# Tuning a minibinder against a Macrococcus YpoC family protein

Target, a YpoC family protein from Macrococcus (possibly a single domain): MNTRVKELEQILDVYSSERMLNSNEAKQLLDEYYHYILHLMNELNGVSHEKQVSSFTIKPLNYDERIQYINERKYHFMGYQQMKTMINELNKLIAVQHIKKKRQQ

Starting binder, 65 residues: MTIEEQFAALRRELEEIRRRYAGDPDALQRAVFRLHKRYAALLDAAGPDYDDDLDIFESSRRAVQ

The target site combined a helical surface, including Glu65, Arg66, Tyr69, Phe77, Met78, Gln81 and Gln82, with loop residues such as Arg19, Leu61 and His76. The binder began by facing it mainly with helix 2, helped by the following loop and helix 3. Every structure and outcome here came from prediction, not from laboratory measurement. Each round was built on and compared with the baseline, the best design up to that point.

## Round 1

Asp44 to Gln, in the binder's helix 2, was predicted to strongly disfavor binding. Asp44 had formed a salt bridge with target Arg73, rested against target His76 and Met78, and hydrogen-bonded to the target backbone at Phe77 and Met78. The variant could not be placed reliably. A longer, neutral side chain probably could not maintain that network.

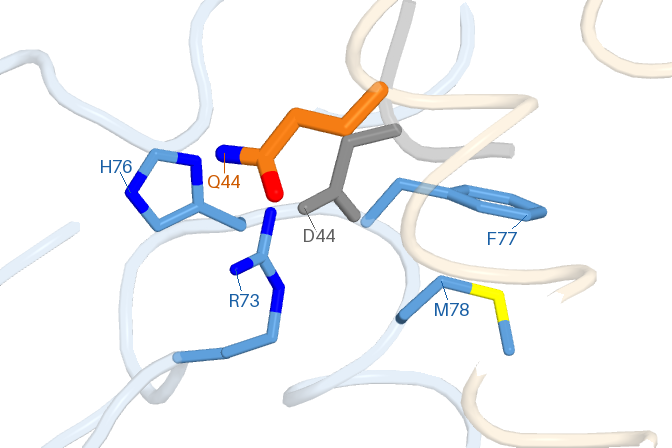
Asp44 to Gln, overlaid on the earlier pose near Arg73, His76, Phe77 and Met78, with the old side chain gray, the new one orange and target residues blue. The close-ups each come from a single predicted structure, whose polar contacts are dashed; a bond that most other predictions lack is treated as absent in the text.

## Round 2

When Lys37 to Asp, Leu43 to Glu and Tyr50 to Trp were introduced, the predicted complex was much weaker. Lys37 had lain against target Tyr69 and Leu43 against target Met78, while Tyr50, in the loop, had no regular partner. No dependable binding position emerged. Carboxylates plausibly suited those greasy neighbors poorly, though the mutations were not tested separately.

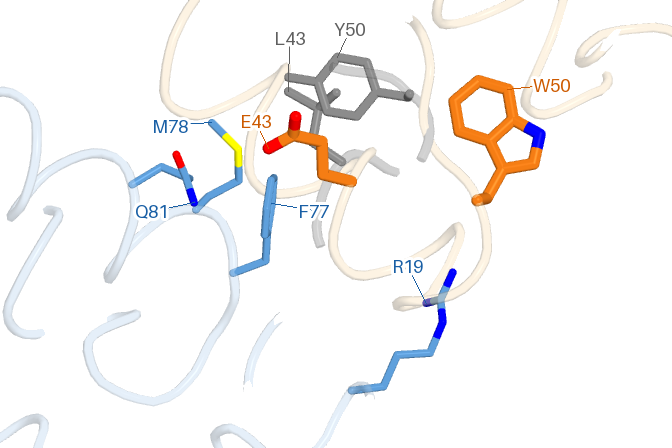
Leu43 to Glu and Tyr50 to Trp, overlaid on the earlier pose near target Arg19, Phe77, Met78 and Gln81.

## Round 3

His36 to Gln, Tyr39 to Leu and Ala40 to Gly together far outperformed the baseline in predicted binding, and all were kept. His36 had leaned on target Met78, whereas Gln36 hydrogen-bonded to target Gln82. Position 39 made no lasting contact in either form. Ala40 had met target Tyr69 and Arg73, but Gly40 only grazed target Met78.

The binder also settled differently. Its Arg30 moved from target Leu61 to Asn62, its Asp51 formed a salt bridge with target Arg19, and its Leu54 reached target Phe77. Binder Asp26 drew away from target Leu61, and binder Gln29 lost a hydrogen bond to target Glu89. Smaller side chains may have allowed a better seating, but no single mutation could take the credit.

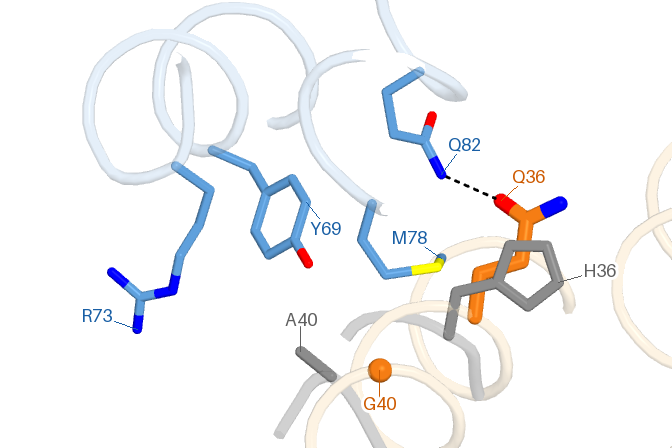
Ala40 to Gly and His36 to Gln, with target Tyr69, Arg73, Met78 and Gln82.

## Round 4

Gln36 to Ala with Pro48 to Gly was predicted to disfavor binding heavily. Ala36 gave up the hydrogen bond to target Gln82 and only brushed target Tyr69 and Met78. Gly48 kept little of the proline's contact with target Arg19. The binder moved, and its Asp51 lost the salt bridge to that arginine. Either the missing amide or a floppier loop could have been responsible.

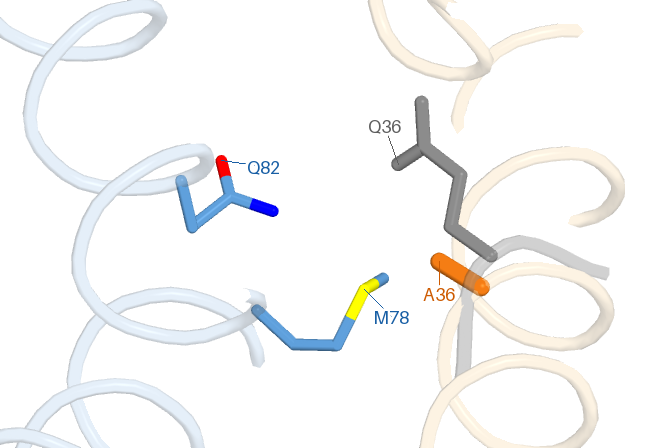
Gln36 to Ala, with target Met78 and Gln82.

## Round 5

With Asp53 to Asn in helix 3, the predicted complex was tighter, and this became the baseline. Neither side chain consistently touched the target, so contacts did not explain the gain. One possibility is that removing a charge eased repulsion among the binder's neighboring aspartates.

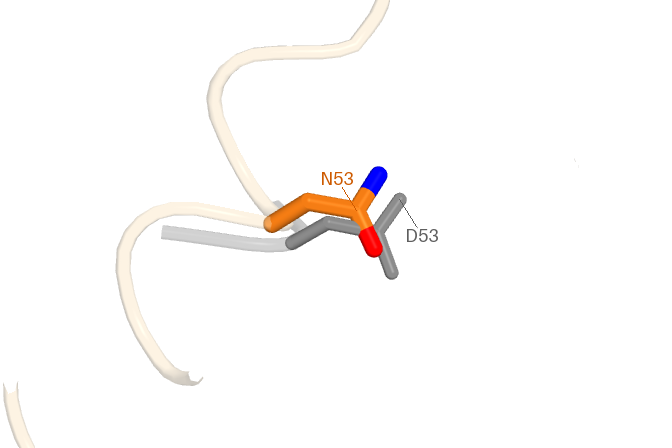
Asp53 to Asn, with no target residue close enough to draw.

## Round 6

Leu43 to Gly plus Asp51 to Ser underperformed the baseline in predicted binding. Leu43 had nestled against target Phe77 while its backbone hydrogen-bonded to target Arg19, and Asp51 had paired with that arginine's charge. Neither replacement held on to the target. Losing hydrophobic contact, the salt bridge or both probably explained the decline.

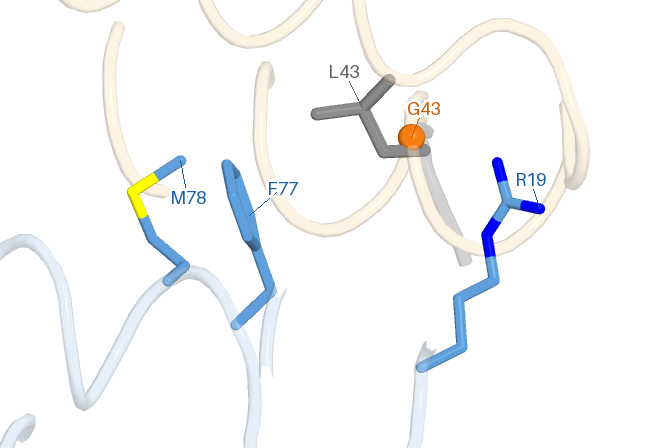
Leu43 to Gly, with target Arg19, Phe77 and Met78.

## Round 7

Gln6 to Lys and Pro48 to Ala were together predicted to disfavor binding. Position 6, in helix 1, stayed out of the interface. Ala48 lost the proline's contact with target Arg19, which binder Tyr50 now met instead, and binder Arg61 left target Thr85. As in round 4, the rigid proline may have been needed to shape the loop.

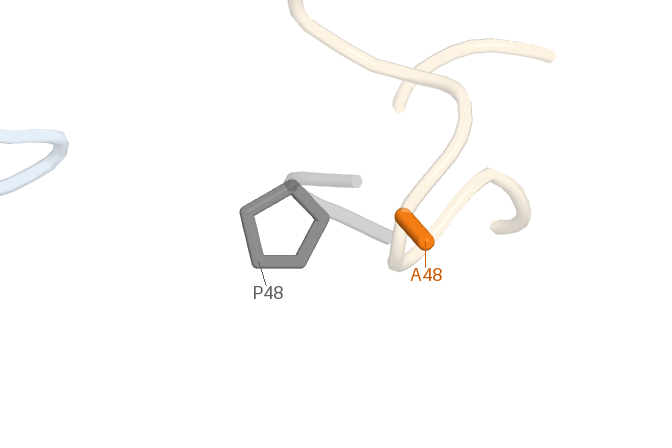
Pro48 to Ala, with the old binder overlaid on the new pose and no target residue near enough to draw.

## Round 8

Introducing Pro25 to Tyr, Lys37 to Gly and Asp51 to Ala gave a far weaker predicted complex. Position 25 only skimmed target Leu61, before and after. Gly37 retained little contact with target Tyr69, and Ala51 could form no salt bridge with target Arg19. A new bridge from binder Arg34 to target Glu65 did not compensate. Glycine may also have loosened helix 2.

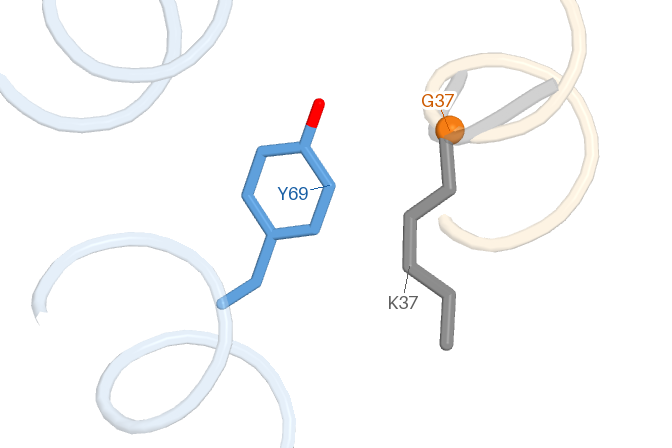
Lys37 to Gly, with target Tyr69.

## Round 9

Phe33 to Tyr with Glu58 to Arg fell far below the baseline in predicted binding. Phe33 had sat among target Glu65, Arg66, Tyr69 and Gln82, while Glu58 had scarcely reached target Gln81. The variant's placement was uncertain. Position 33, being more deeply involved, was the likelier culprit, but this pair could not settle that.

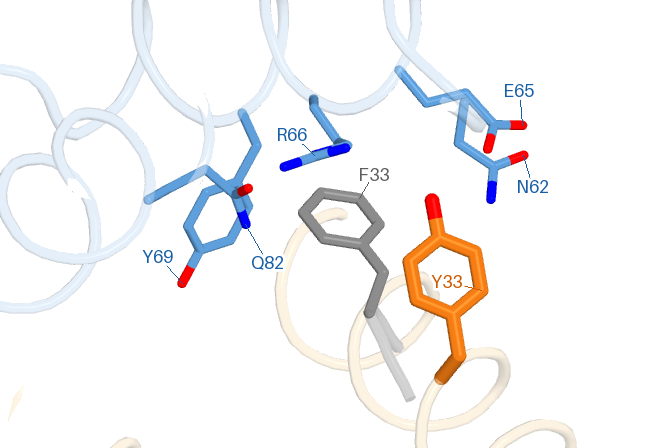
Phe33 to Tyr, with target Asn62, Glu65, Arg66, Tyr69 and Gln82.

## Round 10

Gln29 to Gly, Phe33 to Tyr and Phe57 to Trp were predicted to sharply disfavor binding. Gln29 had rested on target Leu61 and Arg66, and Phe57 on target Met78 and Gln81. No trustworthy arrangement was found. One contacting side chain had been removed and both rings enlarged, so several causes were plausible.

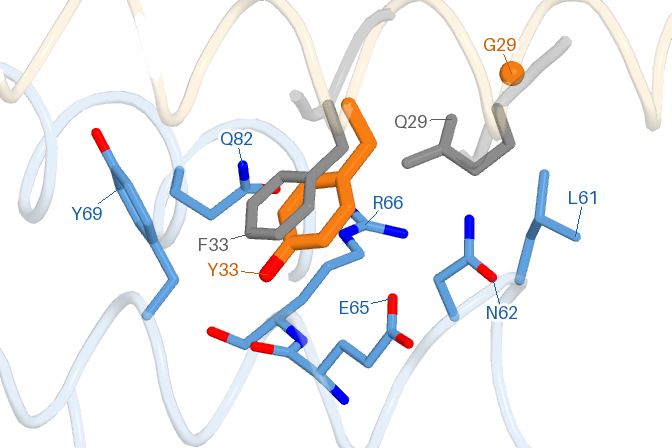
Phe33 to Tyr and Gln29 to Gly, with target Leu61, Asn62, Glu65, Arg66, Tyr69 and Gln82.

## Round 11

When Leu43 to Ala, Asp51 to Gln and Phe57 to Ser were combined, the modelled complex was much weaker. Positions 43 and 51 let go of target Phe77 and Arg19, and Ser57 hardly reached target Met78 and Gln81. Binder Arg61 traded target Thr85 for contact and a hydrogen bond with target Gln81, coming near the like-charged target Lys84. The smaller side chains probably left the target's hydrophobic patch poorly covered.

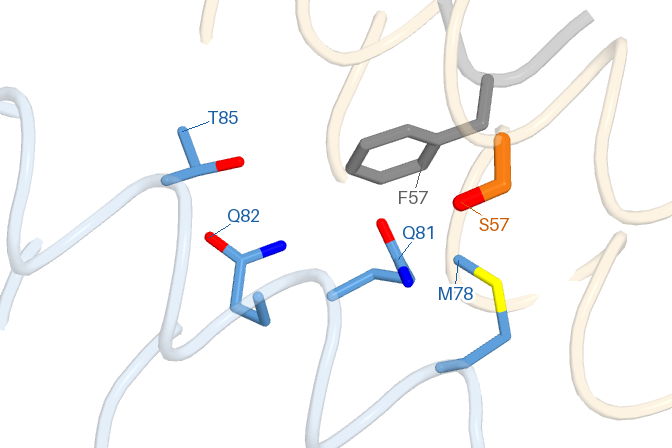
Phe57 to Ser, with target Met78, Gln81, Gln82 and Thr85.

## Round 12

Phe33 to Tyr alone greatly underperformed the baseline in predicted binding. The ring kept the same neighbors, and binder Arg61 gained a hydrogen bond to target Thr85. However, binder Arg30 parted from target Asn62, Leu39 from target Met78, and Pro48 from target Arg19.

The added hydroxyl was perhaps hard to bury and nudged the binder out of position. This mutation could by itself have accounted for rounds 9 and 10, leaving its companions there unjudged.

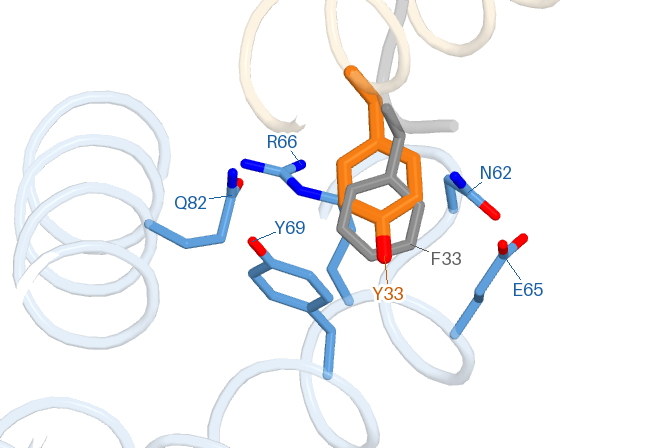
Phe33 to Tyr, with target Asn62, Glu65, Arg66, Tyr69 and Gln82.

## Round 13

Gln29 to Asn with Gln36 to Ala was predicted to strongly disfavor binding. The binder had no convincing placement. Asn29 may have been too short to reach target Leu61 and Arg66, and Ala36 could not reproduce the hydrogen bond to target Gln82. Ala36 had also featured in round 4's large loss, again with a companion.

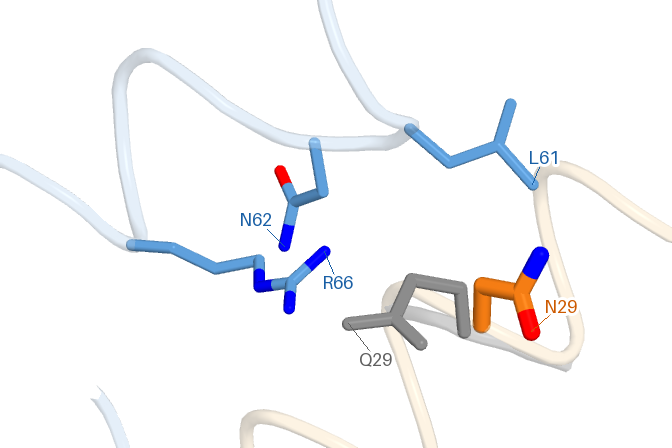
Gln29 to Asn, overlaid on the earlier pose near target Leu61, Asn62 and Arg66.

## Round 14

With Lys37 to Arg, the predicted complex was essentially no different, and the baseline stood. Arginine preserved the contact with target Tyr69, presumably through its similarly long side chain. Both it and binder Arg34 gained salt bridges to target Glu65. Such pairs may add little when exposed to competing water.

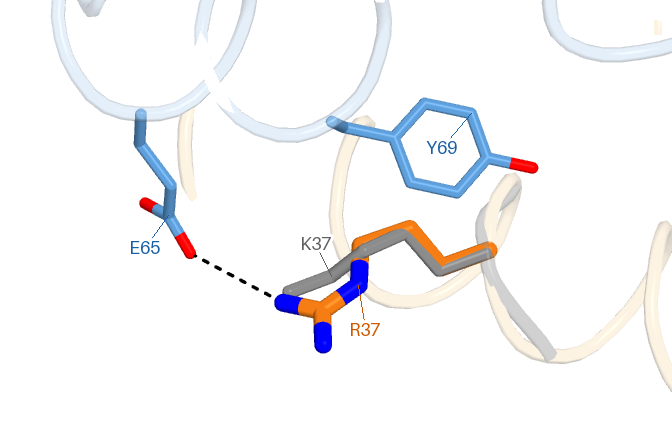
Lys37 to Arg, with target Glu65 and Tyr69.

## Round 15

Lys37 to Pro ranked far beneath the baseline in predicted binding. Where lysine had met target Tyr69, the variant gave no reliable complex to inspect. Proline lacks the backbone NH that a helix needs, so it probably distorted helix 2 as well as removing the long side chain.

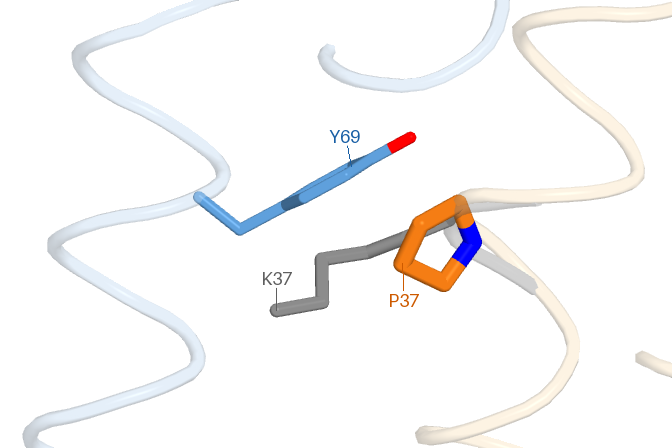
Lys37 to Pro, with target Tyr69.

## Round 16

Asp26 to Tyr, Asp44 to Trp and Asp51 to Gln were predicted to disfavor binding. Tyr26 turned a glancing touch on target Leu61 into fuller contact with Leu61 and Asn62. Trp44 lost the salt bridge to target Arg73 and a hydrogen bond to target His76, but lay against target Arg19, His76 and Phe77, its backbone bonding to Arg19. Gln51 lost its hold on that arginine.

Binder Phe57 gained target Phe77 and binder Arg61 bonded to target Gln81, while binder Arg30, Leu39 and Pro48 lost contacts. The added aromatic surface apparently did not repay these losses.

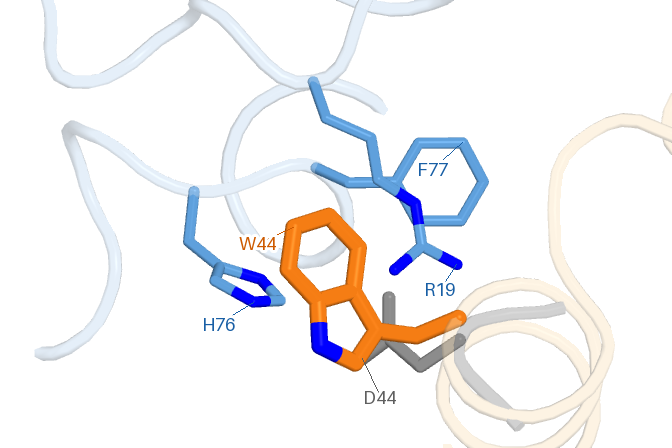
Asp44 to Trp, with the old binder overlaid on the new pose near target Arg19, His76 and Phe77.

## Round 17

When Leu54 to Gln and Arg61 to Gln were introduced in helix 3, the predicted complex was tighter, and both were carried forward. Gln54 still met target Phe77, and Gln61 still met target Thr85. The backbone of binder Gly47 gained a hydrogen bond to target Arg19, while binder Asp44 withdrew from target His76. Removing a positive charge near target Lys84 may have helped, but the contacts offered no clear explanation.

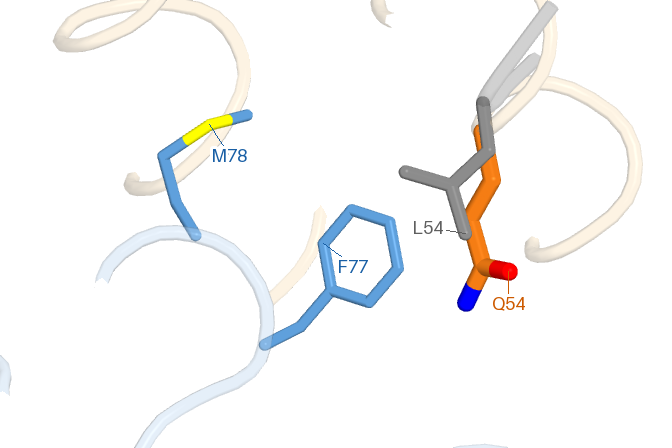
Leu54 to Gln, with target Phe77 and Met78.

## Round 18

Gln36 to His, Gln54 to Leu and Gln61 to Arg, all reversions, substantially underperformed the baseline in predicted binding. His36 still hydrogen-bonded to target Gln82 but lacked the glutamine's contact with target Met78. Leu54 stayed on target Phe77. Arg61 kept target Thr85 and bonded to target Gln81, but approached the positive target Lys84.

Binder Gln29 lost its hydrogen bond to target Asn62, Arg30 its salt bridge to target Glu65, and Leu39 its contact with target Met78. New contacts from binder Gln29, Lys37 and Asp44 did not make up the difference. Because this loss exceeded round 17's gain, His36 probably contributed.

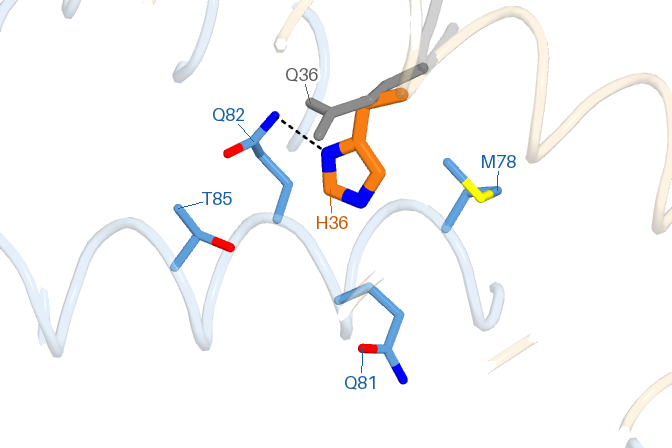
Gln36 to His, with target Met78, Gln81, Gln82 and Thr85.

## The resulting design

The best design came from round 17 and carried Gln36, Leu39, Gly40, Asn53, Gln54 and Gln61. Its interface was confidently modelled, and its predicted binding far surpassed that of the start.

Final binder: MTIEEQFAALRRELEEIRRRYAGDPDALQRAVFRLQKRLGALLDAAGPDYDDNQDIFESSQRAVQ

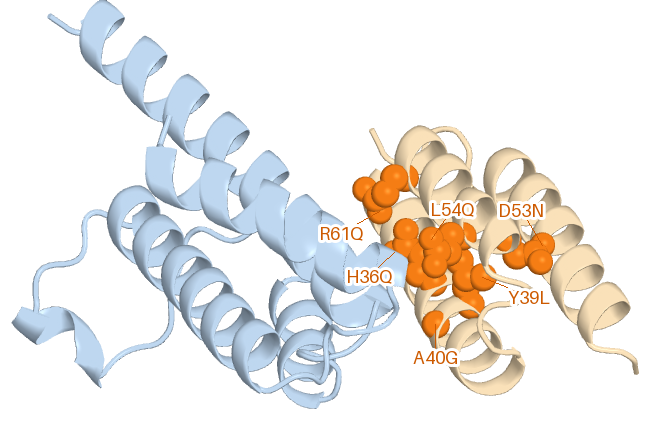
The final complex, with the target pale blue, the binder pale orange and side chains differing from the start as orange spheres.

## What this target wants

Along binder helix 2, the predictions favored phenylalanine at 33, among target Glu65, Arg66, Tyr69 and Gln82, and lysine or arginine at 37, against target Tyr69. They favored glutamine at 36, bonding to target Gln82, in combination with Leu39 and Gly40. Binder Gln29 and Arg30 supplied polar partners for target Asn62 and Glu65.

Target Phe77 and Met78 appeared to want hydrophobic cover from binder Leu39, Leu43 and Phe57, with neutral glutamines at 54 and 61 meeting target Phe77 and Thr85. Target Arg19 suited an acid at binder position 51, proline at 48, and backbone hydrogen bonds from 43 and 47. Asparagine was preferred to aspartate at 53, away from the interface.

The clearest mutations to avoid were Phe33 to Tyr, Lys37 to Pro and, in the starting design, Asp44 to Gln. The predictions also ran against shrinking binder positions 29, 36, 43 or 57, replacing Pro48 or neutralizing Asp51, although those changes were only tested in combinations.